Student: Our target is a bacterial microcompartment protein. Where does the binder sit on it?

Tutor: The three-helix minibinder lies across a face made mostly of strands. Every structure and outcome here is a model's prediction, not a measurement.

Student: The target sequence is: MPNQQALGMIETKGLVALIEGTDSMLKAANVSFAGWVSVGSGLVTAFVQGDVGAVKAATDAGAASARKVGELASVLVISRPHDELPNFSGAPHAPSKTARTGHQAIGLIETKGLVGLIDASDAMCKTASVELMKIIEIGGGFVTAVVRGDVGSVRAAVDAGALASRDVGELISVHVIPRPHDGVFDGILS

The starting binder, our first baseline, is: GAEEFRRKVIKYFERFISELKKSDSEEDKKLAKLLEYWLNIVKTASEEEMEALYLENKKTGLN

Predicted structure:
């Protein structure tokens, strides 16, 4: 069965690890991002679809990358017989929007507690020319700030934010993705 | 074993779908429908199919 379809997922505790893992999944193989869900307590899961070989390769890469950045909780791949081809409207996301602002880096900082994140975000924006894109809450006190800009500015910002977060609250994770896949922008960060 | 793995996957997917259905988001509704499709695949998989899935995933995670 050369064209067997599969669903793959990775689950992490903390959103930064999931974002890195998802970026890796989409870069590693020809898979489509199918969505993500938060189930509380900081547990988040991302899903990809494609042929079984691609999904296996993607989830292996995504799990490895997520583990380096934070806590990987679970990995799963499910496949089905080839000759059952239902017509879903839940297909992979539409083609990415045009990346008009260029191929900017993103910086990610996750804390437990909003006060620490506010302080870190302030430090990031004061230290470098970055744009605060989004703040995402996933339950359990986990909050993430996403900044974007050129990679040098983003790295400087994240370093400053991490330092500031040590004074207030609990730092969970920091990370920089120099050139994130469009699927990350259009899916998790949209 | 494989039947315990089947029950675990079903429980996971049911929880995902329940959370997604709390949302009015079209993206969450689409994902819920997708997960319902795969949940049915797992629920109706033969013992042989489930054993294969169990062994494949035993090395990588959900167990």
């Amino acid at each position: 069965m050369p064209n067997q379809q599969a669903l793959g997922m990775i689950e992490t505790k903390g959103l930064v690890a999931l974002i890195e893992g998802t970026d890796s999944m989409l870069k590693a193989a020809n898979v489509s991002f199918a969505g993500w869900v938060s189930v509380g307590s900081g547990l988040v899961t991302a899903f990809v679809q494609g042929d079984v070989g691609a999904v296996k390769a993607a989830t292996d890469a995504g799990a490895a990358s997520a583990r380096k950045v934070g806590e990987l909780a679970s990995v799963l791949v499910i496949s089905r017989p080839h000759d059952e081809l239902p017509n879903f409207s839940g297909a992979p996301h539409a083609p990415s929007k045009t990346a008009r602002t260029g191929h900017q880096a993103i910086g990610l900082i996750e804390t437990k507690g909003l006060v620490g994140l506010i302080d870190a975000s302030d430090a990031m924006c004061k230290t470098a020319s970055v744009e605060l894109m989004k703040i995402i809450e996933i339950g359990g006190g986990f909050v993430t700030a996403v900044v974007r800009g050129d990679v040098g500015s983003v790295r400087a910002a994240v370093d400053a934010g991490a330092l500031a977060s040590r004074d207030v609250g609990e730092l969970i994770s920091v990370h920089v993705i120099p050139r994130p896949h469009d699927g990350v922008f259009d899916g998790i960060l949209s | 074993g494989a039947e315990e793995f089947r029950r675990k996957v079903i429980k996971y997917f049911e929880r995902f779908i329940s959370e997604l259905k709390k949302s009015d988001s079209e993206e969450d509704k689409k994902l819920a429908k997708l997960l319902e499709y795969w949940l049915n695949i797992v629920k109706t998989a033969s013992e042989e199919e489930m054993e294969a899935l169990y062994l494949e995933n035993k090395k990588t995670g959900l167990n």

What comes of changing the binder's asparagine 57 to aspartate?

Tutor: Asn57, in the third helix, rests against target Leu76 and hydrogen-bonds to the backbone of target Val77. The variant ranks far lower, with no reliable placement. Aspartate probably cannot keep that bond, since its side chain lacks a donor, and it brings charge beside a nonpolar residue.

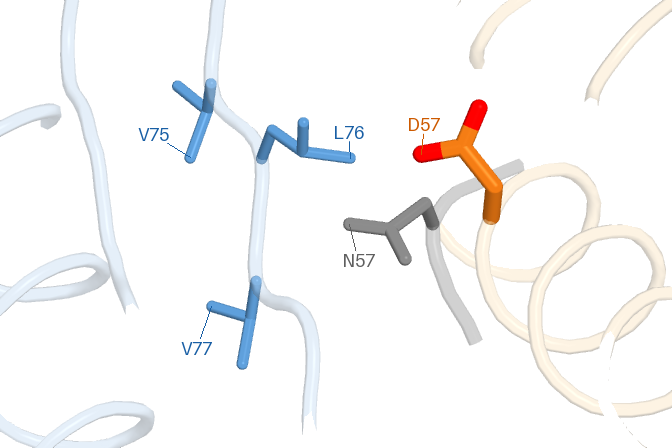
Asparagine 57 to aspartate, with the old side chain gray, the new one orange, and target Val75, Leu76 and Val77 blue. Only one of the repeated predictions is pictured each time, with dashes for its possible hydrogen bonds; only those that persist from model to model count as bonds in the text.

Student: And lysine 30 to arginine with alanine 32 to isoleucine?

Tutor: Neither of these second-helix residues touches the target consistently. The pair ranks higher and becomes the baseline. The new side chains also lack steady contacts, though binder Leu34 gains target Leu7 and binder Leu31 loses target Ala34. The contacts don't explain the gain.

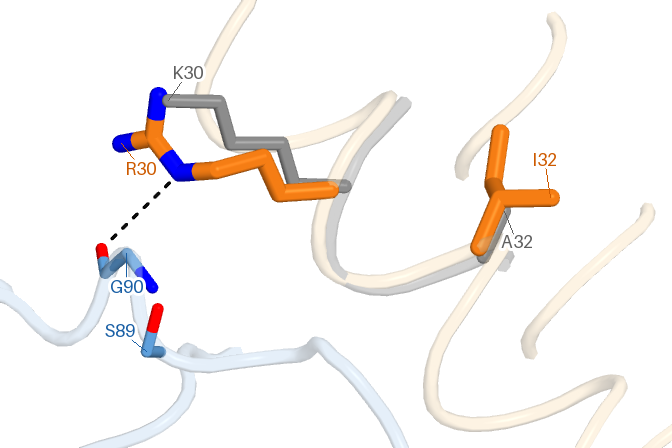
Lysine 30 to arginine and alanine 32 to isoleucine, with target Ser89 and Gly90.

Student: How about arginine 15 to glycine?

Tutor: Arg15, in the first helix, lies against target Val39 and hydrogen-bonds to its backbone. This ranks much lower, and the binder's position becomes uncertain. Glycine removes the side chain, and its flexibility may also destabilize the helix.

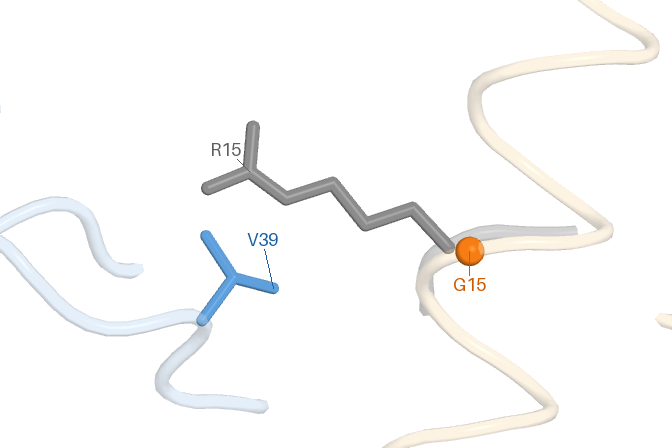
Arginine 15 to glycine, with target Val39.

Student: What about leucine 53 to isoleucine plus glutamate 56 to glutamine?

Tutor: From the third helix, Leu53 contacts target Ile78 and Glu56 forms a salt bridge with target Lys56. The design ranks far lower and has no dependable pose. Losing the charge pair could be responsible, as could isoleucine's branching near the backbone, which suits helices less well.

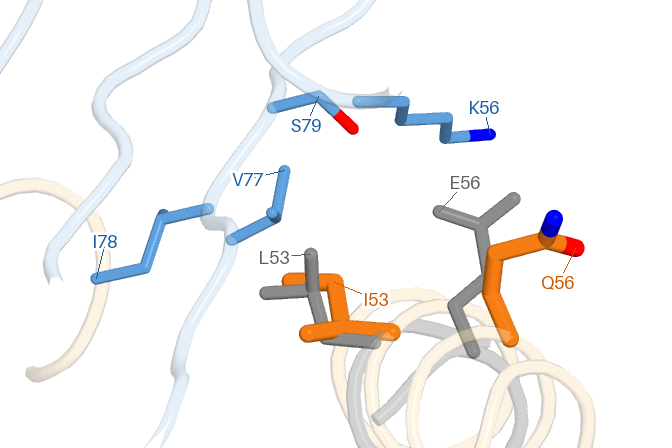
Leucine 53 to isoleucine and glutamate 56 to glutamine, with target Lys56 and Ile78.

Student: How does tyrosine 12 to phenylalanine fare?

Tutor: Tyr12, in the first helix, touches target Met9 and hydrogen-bonds to target Ser74. The replacement ranks higher and is carried forward. Phe12 keeps the methionine contact without the hydrogen bond, while binder Ile41 shifts from target Arg80 to Pro81. A plain nonpolar ring may suit the methionine better.

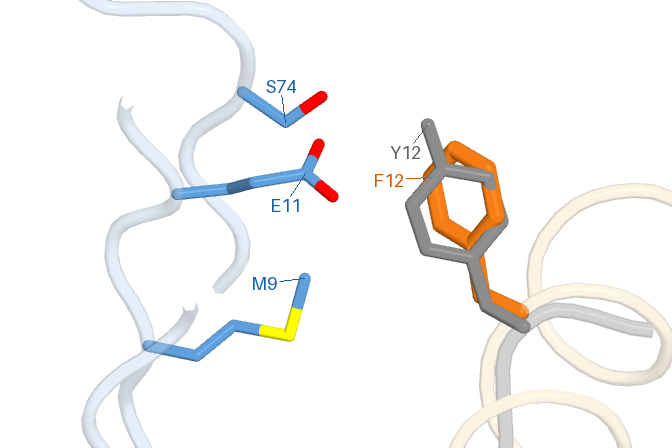
Tyrosine 12 to phenylalanine, with target Met9, Glu11 and Ser74.

Student: Suppose we take arginine 30 to lysine and leucine 31 to glutamine?

Tutor: In this baseline, Arg30 grazes target Phe88, Gly90 and Pro92, while Leu31 sits against target Gly35, Trp36 and Phe47. The result ranks far lower, with no trustworthy placement. A polar amide plausibly suits that aromatic patch poorly, but the trial doesn't separate the replacements.

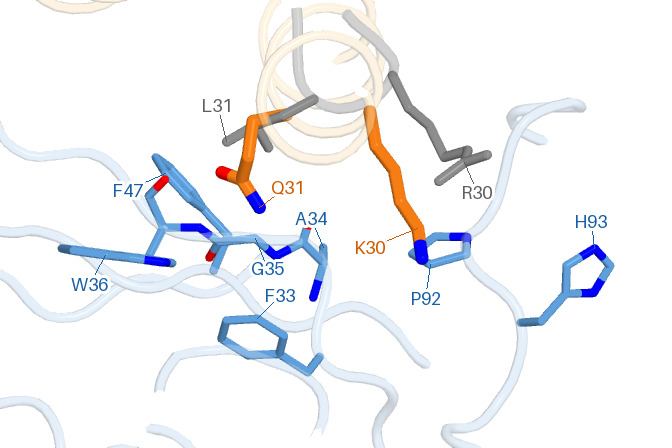
Arginine 30 to lysine and leucine 31 to glutamine, with target Gly35, Trp36, Phe47 and Pro92.

Student: And arginine 30 to lysine alone?

Tutor: Arg30 has only those light contacts, yet lysine ranks lower. Lys30 finds no steady partner, and binder Ile41 returns from target Pro81 to Arg80. Arginine's broader tip may help at the interface's edge. The milder drop suggests Gln31 adds damage in the previous trial.

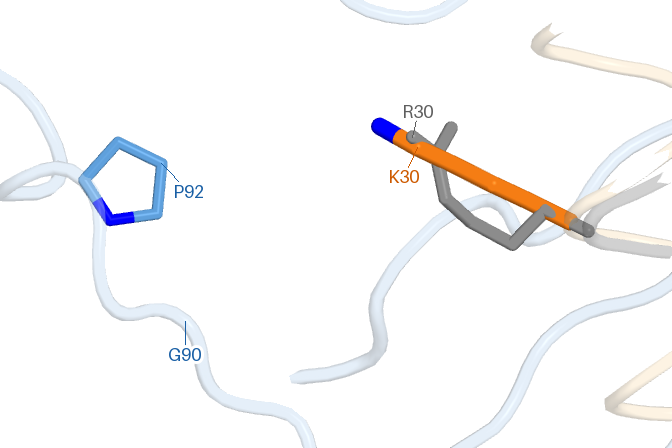
Arginine 30 to lysine, with target Gly90 and Pro92.

Student: What happens with phenylalanine 16 to arginine and isoleucine 41 to phenylalanine?

Tutor: Phe16, in the first helix, nestles among target Met9, Val37, Val39, Thr45 and Phe47. Ile41, in the second, meets target Pro81 and Leu85. This pair ranks much lower and cannot be placed reliably. I suspect the charge entering a largely nonpolar patch, though either replacement could contribute.

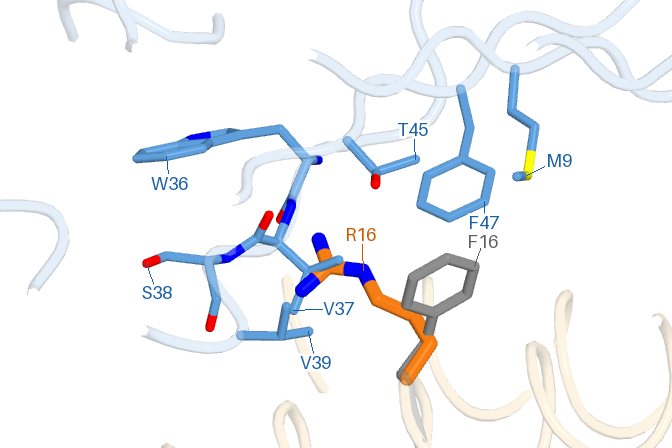
Phenylalanine 16 to arginine, with target Met9, Val37, Val39 and Phe47.

Student: What if phenylalanine 16 to arginine comes with glutamate 19 to valine?

Tutor: Glu19, a helical turn from Phe16, shares its contact with target Val39. Again the design ranks far lower, without a clear pose. Arg16 is the common factor, so we learn little about valine.

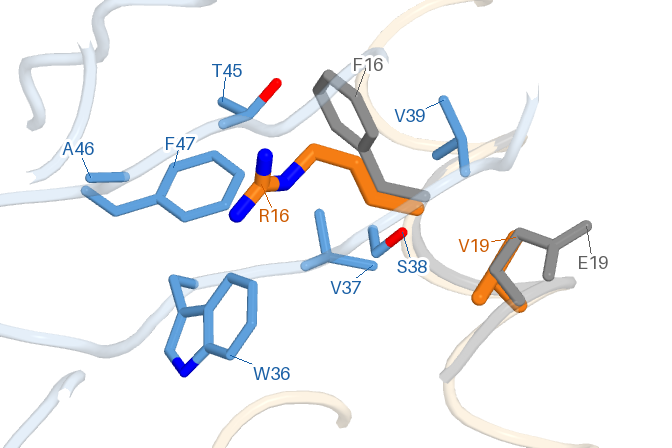
Phenylalanine 16 to arginine and glutamate 19 to valine, with target Val37, Val39 and Phe47.

Student: Then phenylalanine 16 to arginine by itself?

Tutor: That changes only the ring covering the patch around target Val37 and Phe47. It too ranks far lower, with the placement unresolved. This replacement is therefore enough to cause the drop, probably because it trades close aromatic packing for a buried charge.

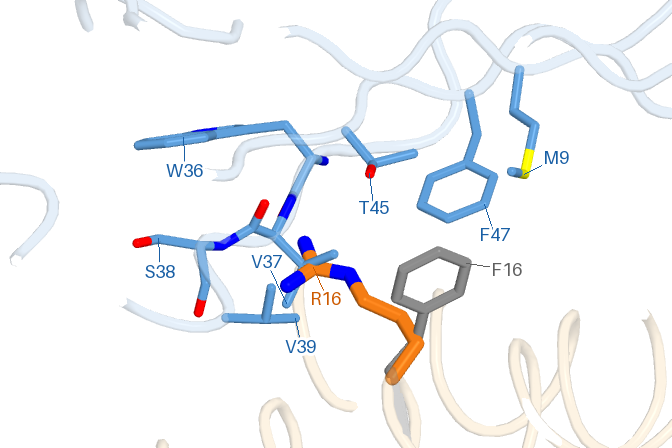
Phenylalanine 16 to arginine, with target Met9, Val37, Thr45 and Phe47.

Student: How about glutamate 19 to valine with leucine 62 to phenylalanine?

Tutor: Glu19 leans on target Val39, and Leu62, in the binder's tail, just brushes target Val75. The combination ranks much lower. With no dependable pose, the contacts cannot tell us which replacement is responsible.

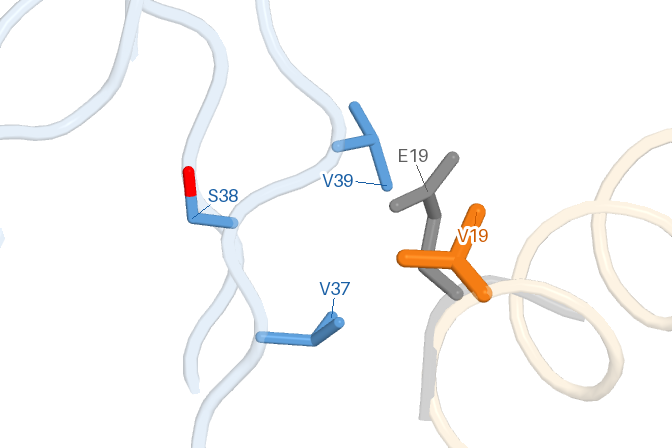
Glutamate 19 to valine, with target Val37, Ser38 and Val39.

Student: And glutamate 19 to alanine?

Tutor: Glu19's partner is still target Val39. Alanine ranks lower, although it keeps that contact. Elsewhere, binder Phe13 gains target Met9 and binder Leu34 loses target Leu7. A lone methyl group may cover the valine less fully.

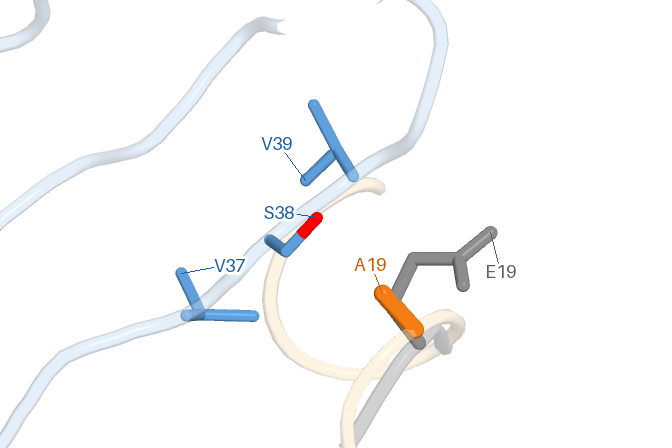
Glutamate 19 to alanine, with target Val37, Ser38 and Val39.

Student: What do arginine 15 to lysine and leucine 62 to phenylalanine do together?

Tutor: Here Arg15 rests on target Val39, and Leu62 skims target Val75. The variant ranks far lower. Lys15 retains its contact, Phe62 reaches target Leu76, and binder Ile41 loses target Pro81. These modest shifts don't explain so large a drop. Phe62 has now appeared in two poor pairs, which makes it suspect without isolating it.

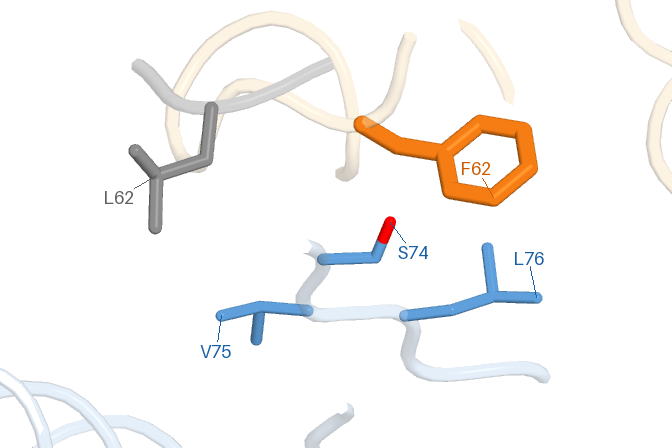
Leucine 62 to phenylalanine, with target Ser74, Val75 and Leu76.

Student: What about glutamate 49 to glutamine with asparagine 57 to phenylalanine?

Tutor: Along the third helix, Glu49 touches target Pro81, while Asn57 contacts target Leu76 and bonds to the target's Val77 backbone. The pair ranks much lower, with no convincing placement. Phenylalanine, like aspartate, cannot donate that hydrogen bond, a plausible cause, though Gln49 may contribute.

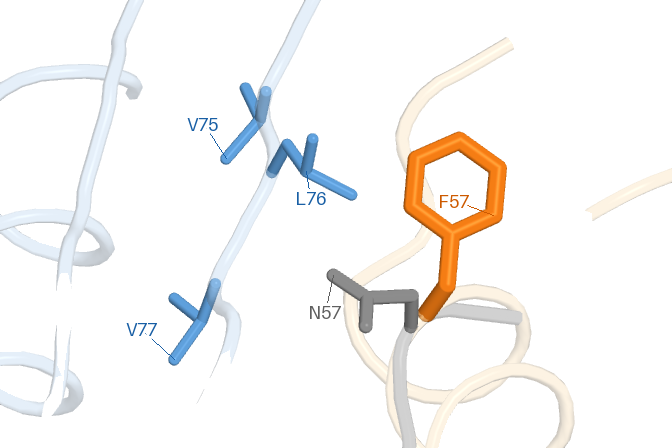
Asparagine 57 to phenylalanine, with target Val75, Leu76 and Val77.

Student: And tyrosine 37 to arginine plus leucine 62 to serine?

Tutor: Tyr37, in the second helix, lies against target Phe88 and hydrogen-bonds to the backbone of target Pro86. Leu62 lightly touches target Val75. This design ranks far lower, and its pose is uncertain. Losing the ring's packing may matter, but so may the smaller, polar residue in the tail.

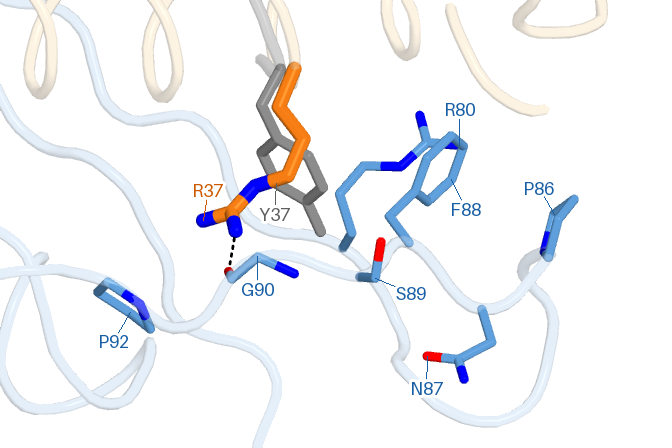
Tyrosine 37 to arginine, with target Arg80, Pro86 and Phe88.

Student: How does glutamate 19 to valine fare with isoleucine 41 to phenylalanine?

Tutor: Glu19 contacts target Val39, and Ile41 contacts target Pro81 and Leu85. Together the replacements rank higher, giving a new baseline. Val19 touches both target Val37 and Val39, and Phe41 lies against target Ile78 and Arg80. Binder Phe13 gains target Leu76, binder Tyr37 hydrogen-bonds to target Gln5, and binder Glu49 loses target Pro81.

Fuller nonpolar packing is a likely reason, though neither replacement earns the credit alone. Both appear earlier in poorly ranked pairs, so a pair's result need not condemn each member.

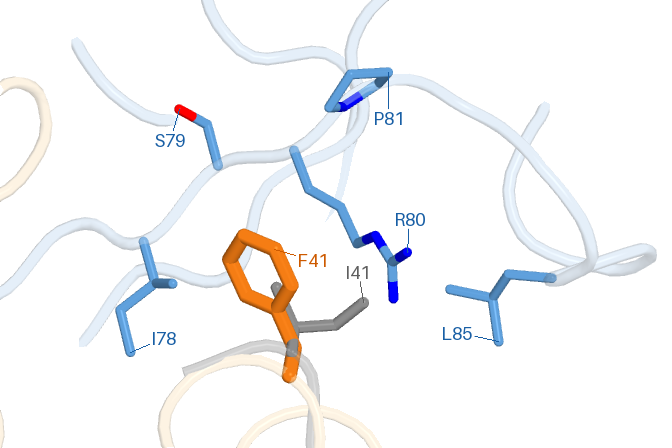
Isoleucine 41 to phenylalanine, with target Ile78, Arg80, Pro81 and Leu85.

Student: What comes of phenylalanine 16 to tryptophan with valine 19 to histidine?

Tutor: Phe16 covers target Met9, Val37, Val39, Thr45 and Phe47, and Val19 shares both valines. The variant ranks far lower and lacks a reliable pose. Tryptophan may be too bulky there, or histidine too polar.

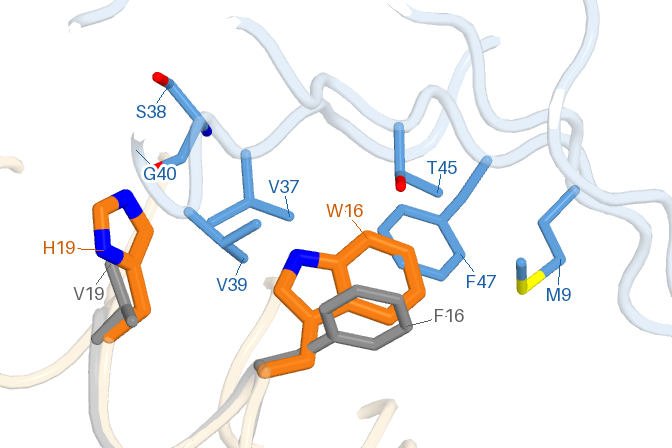
Phenylalanine 16 to tryptophan and valine 19 to histidine, with target Met9, Val37, Val39 and Phe47.

Student: Which design is best overall?

Tutor: The one carrying Phe12, Val19, Arg30, Ile32 and Phe41. It ranks far higher than the start, and its interface is predicted with confidence.

Its sequence is: GAEEFRRKVIKFFERFISVLKKSDSEEDKRLIKLLEYWLNFVKTASEEEMEALYLENKKTGLN

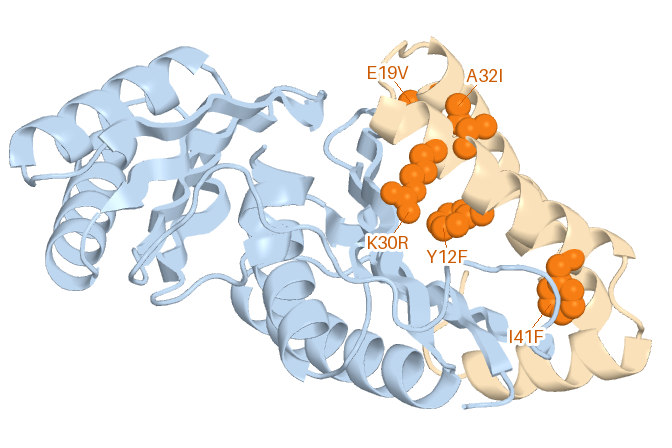
The whole final complex, with the target pale blue, the binder pale orange and the side chains that differ from the start as orange spheres.

Student: So what does this target want from a binder?

Tutor: The predictions favor nonpolar coverage of its strands. In the binder, that means phenylalanine at 12 and 16 around target Met9, leucine at 31 against target Trp36 and Phe47, and Val19 paired with Phe41. Binder Phe13 and Trp38 also cover target Leu7 and Ile78, though no trial tests them.

Among the binder's polar residues, they favor Asn57 for its bond to the target backbone, and arginine at 15 and 30. Tyr37 and the Glu56 salt bridge look worth keeping, on the evidence of paired replacements only. They disfavor arginine at 16, aspartate at 57, glycine at 15 and alanine at 19, and, less certainly, a polar side chain at 31 or a bulky ring at 62.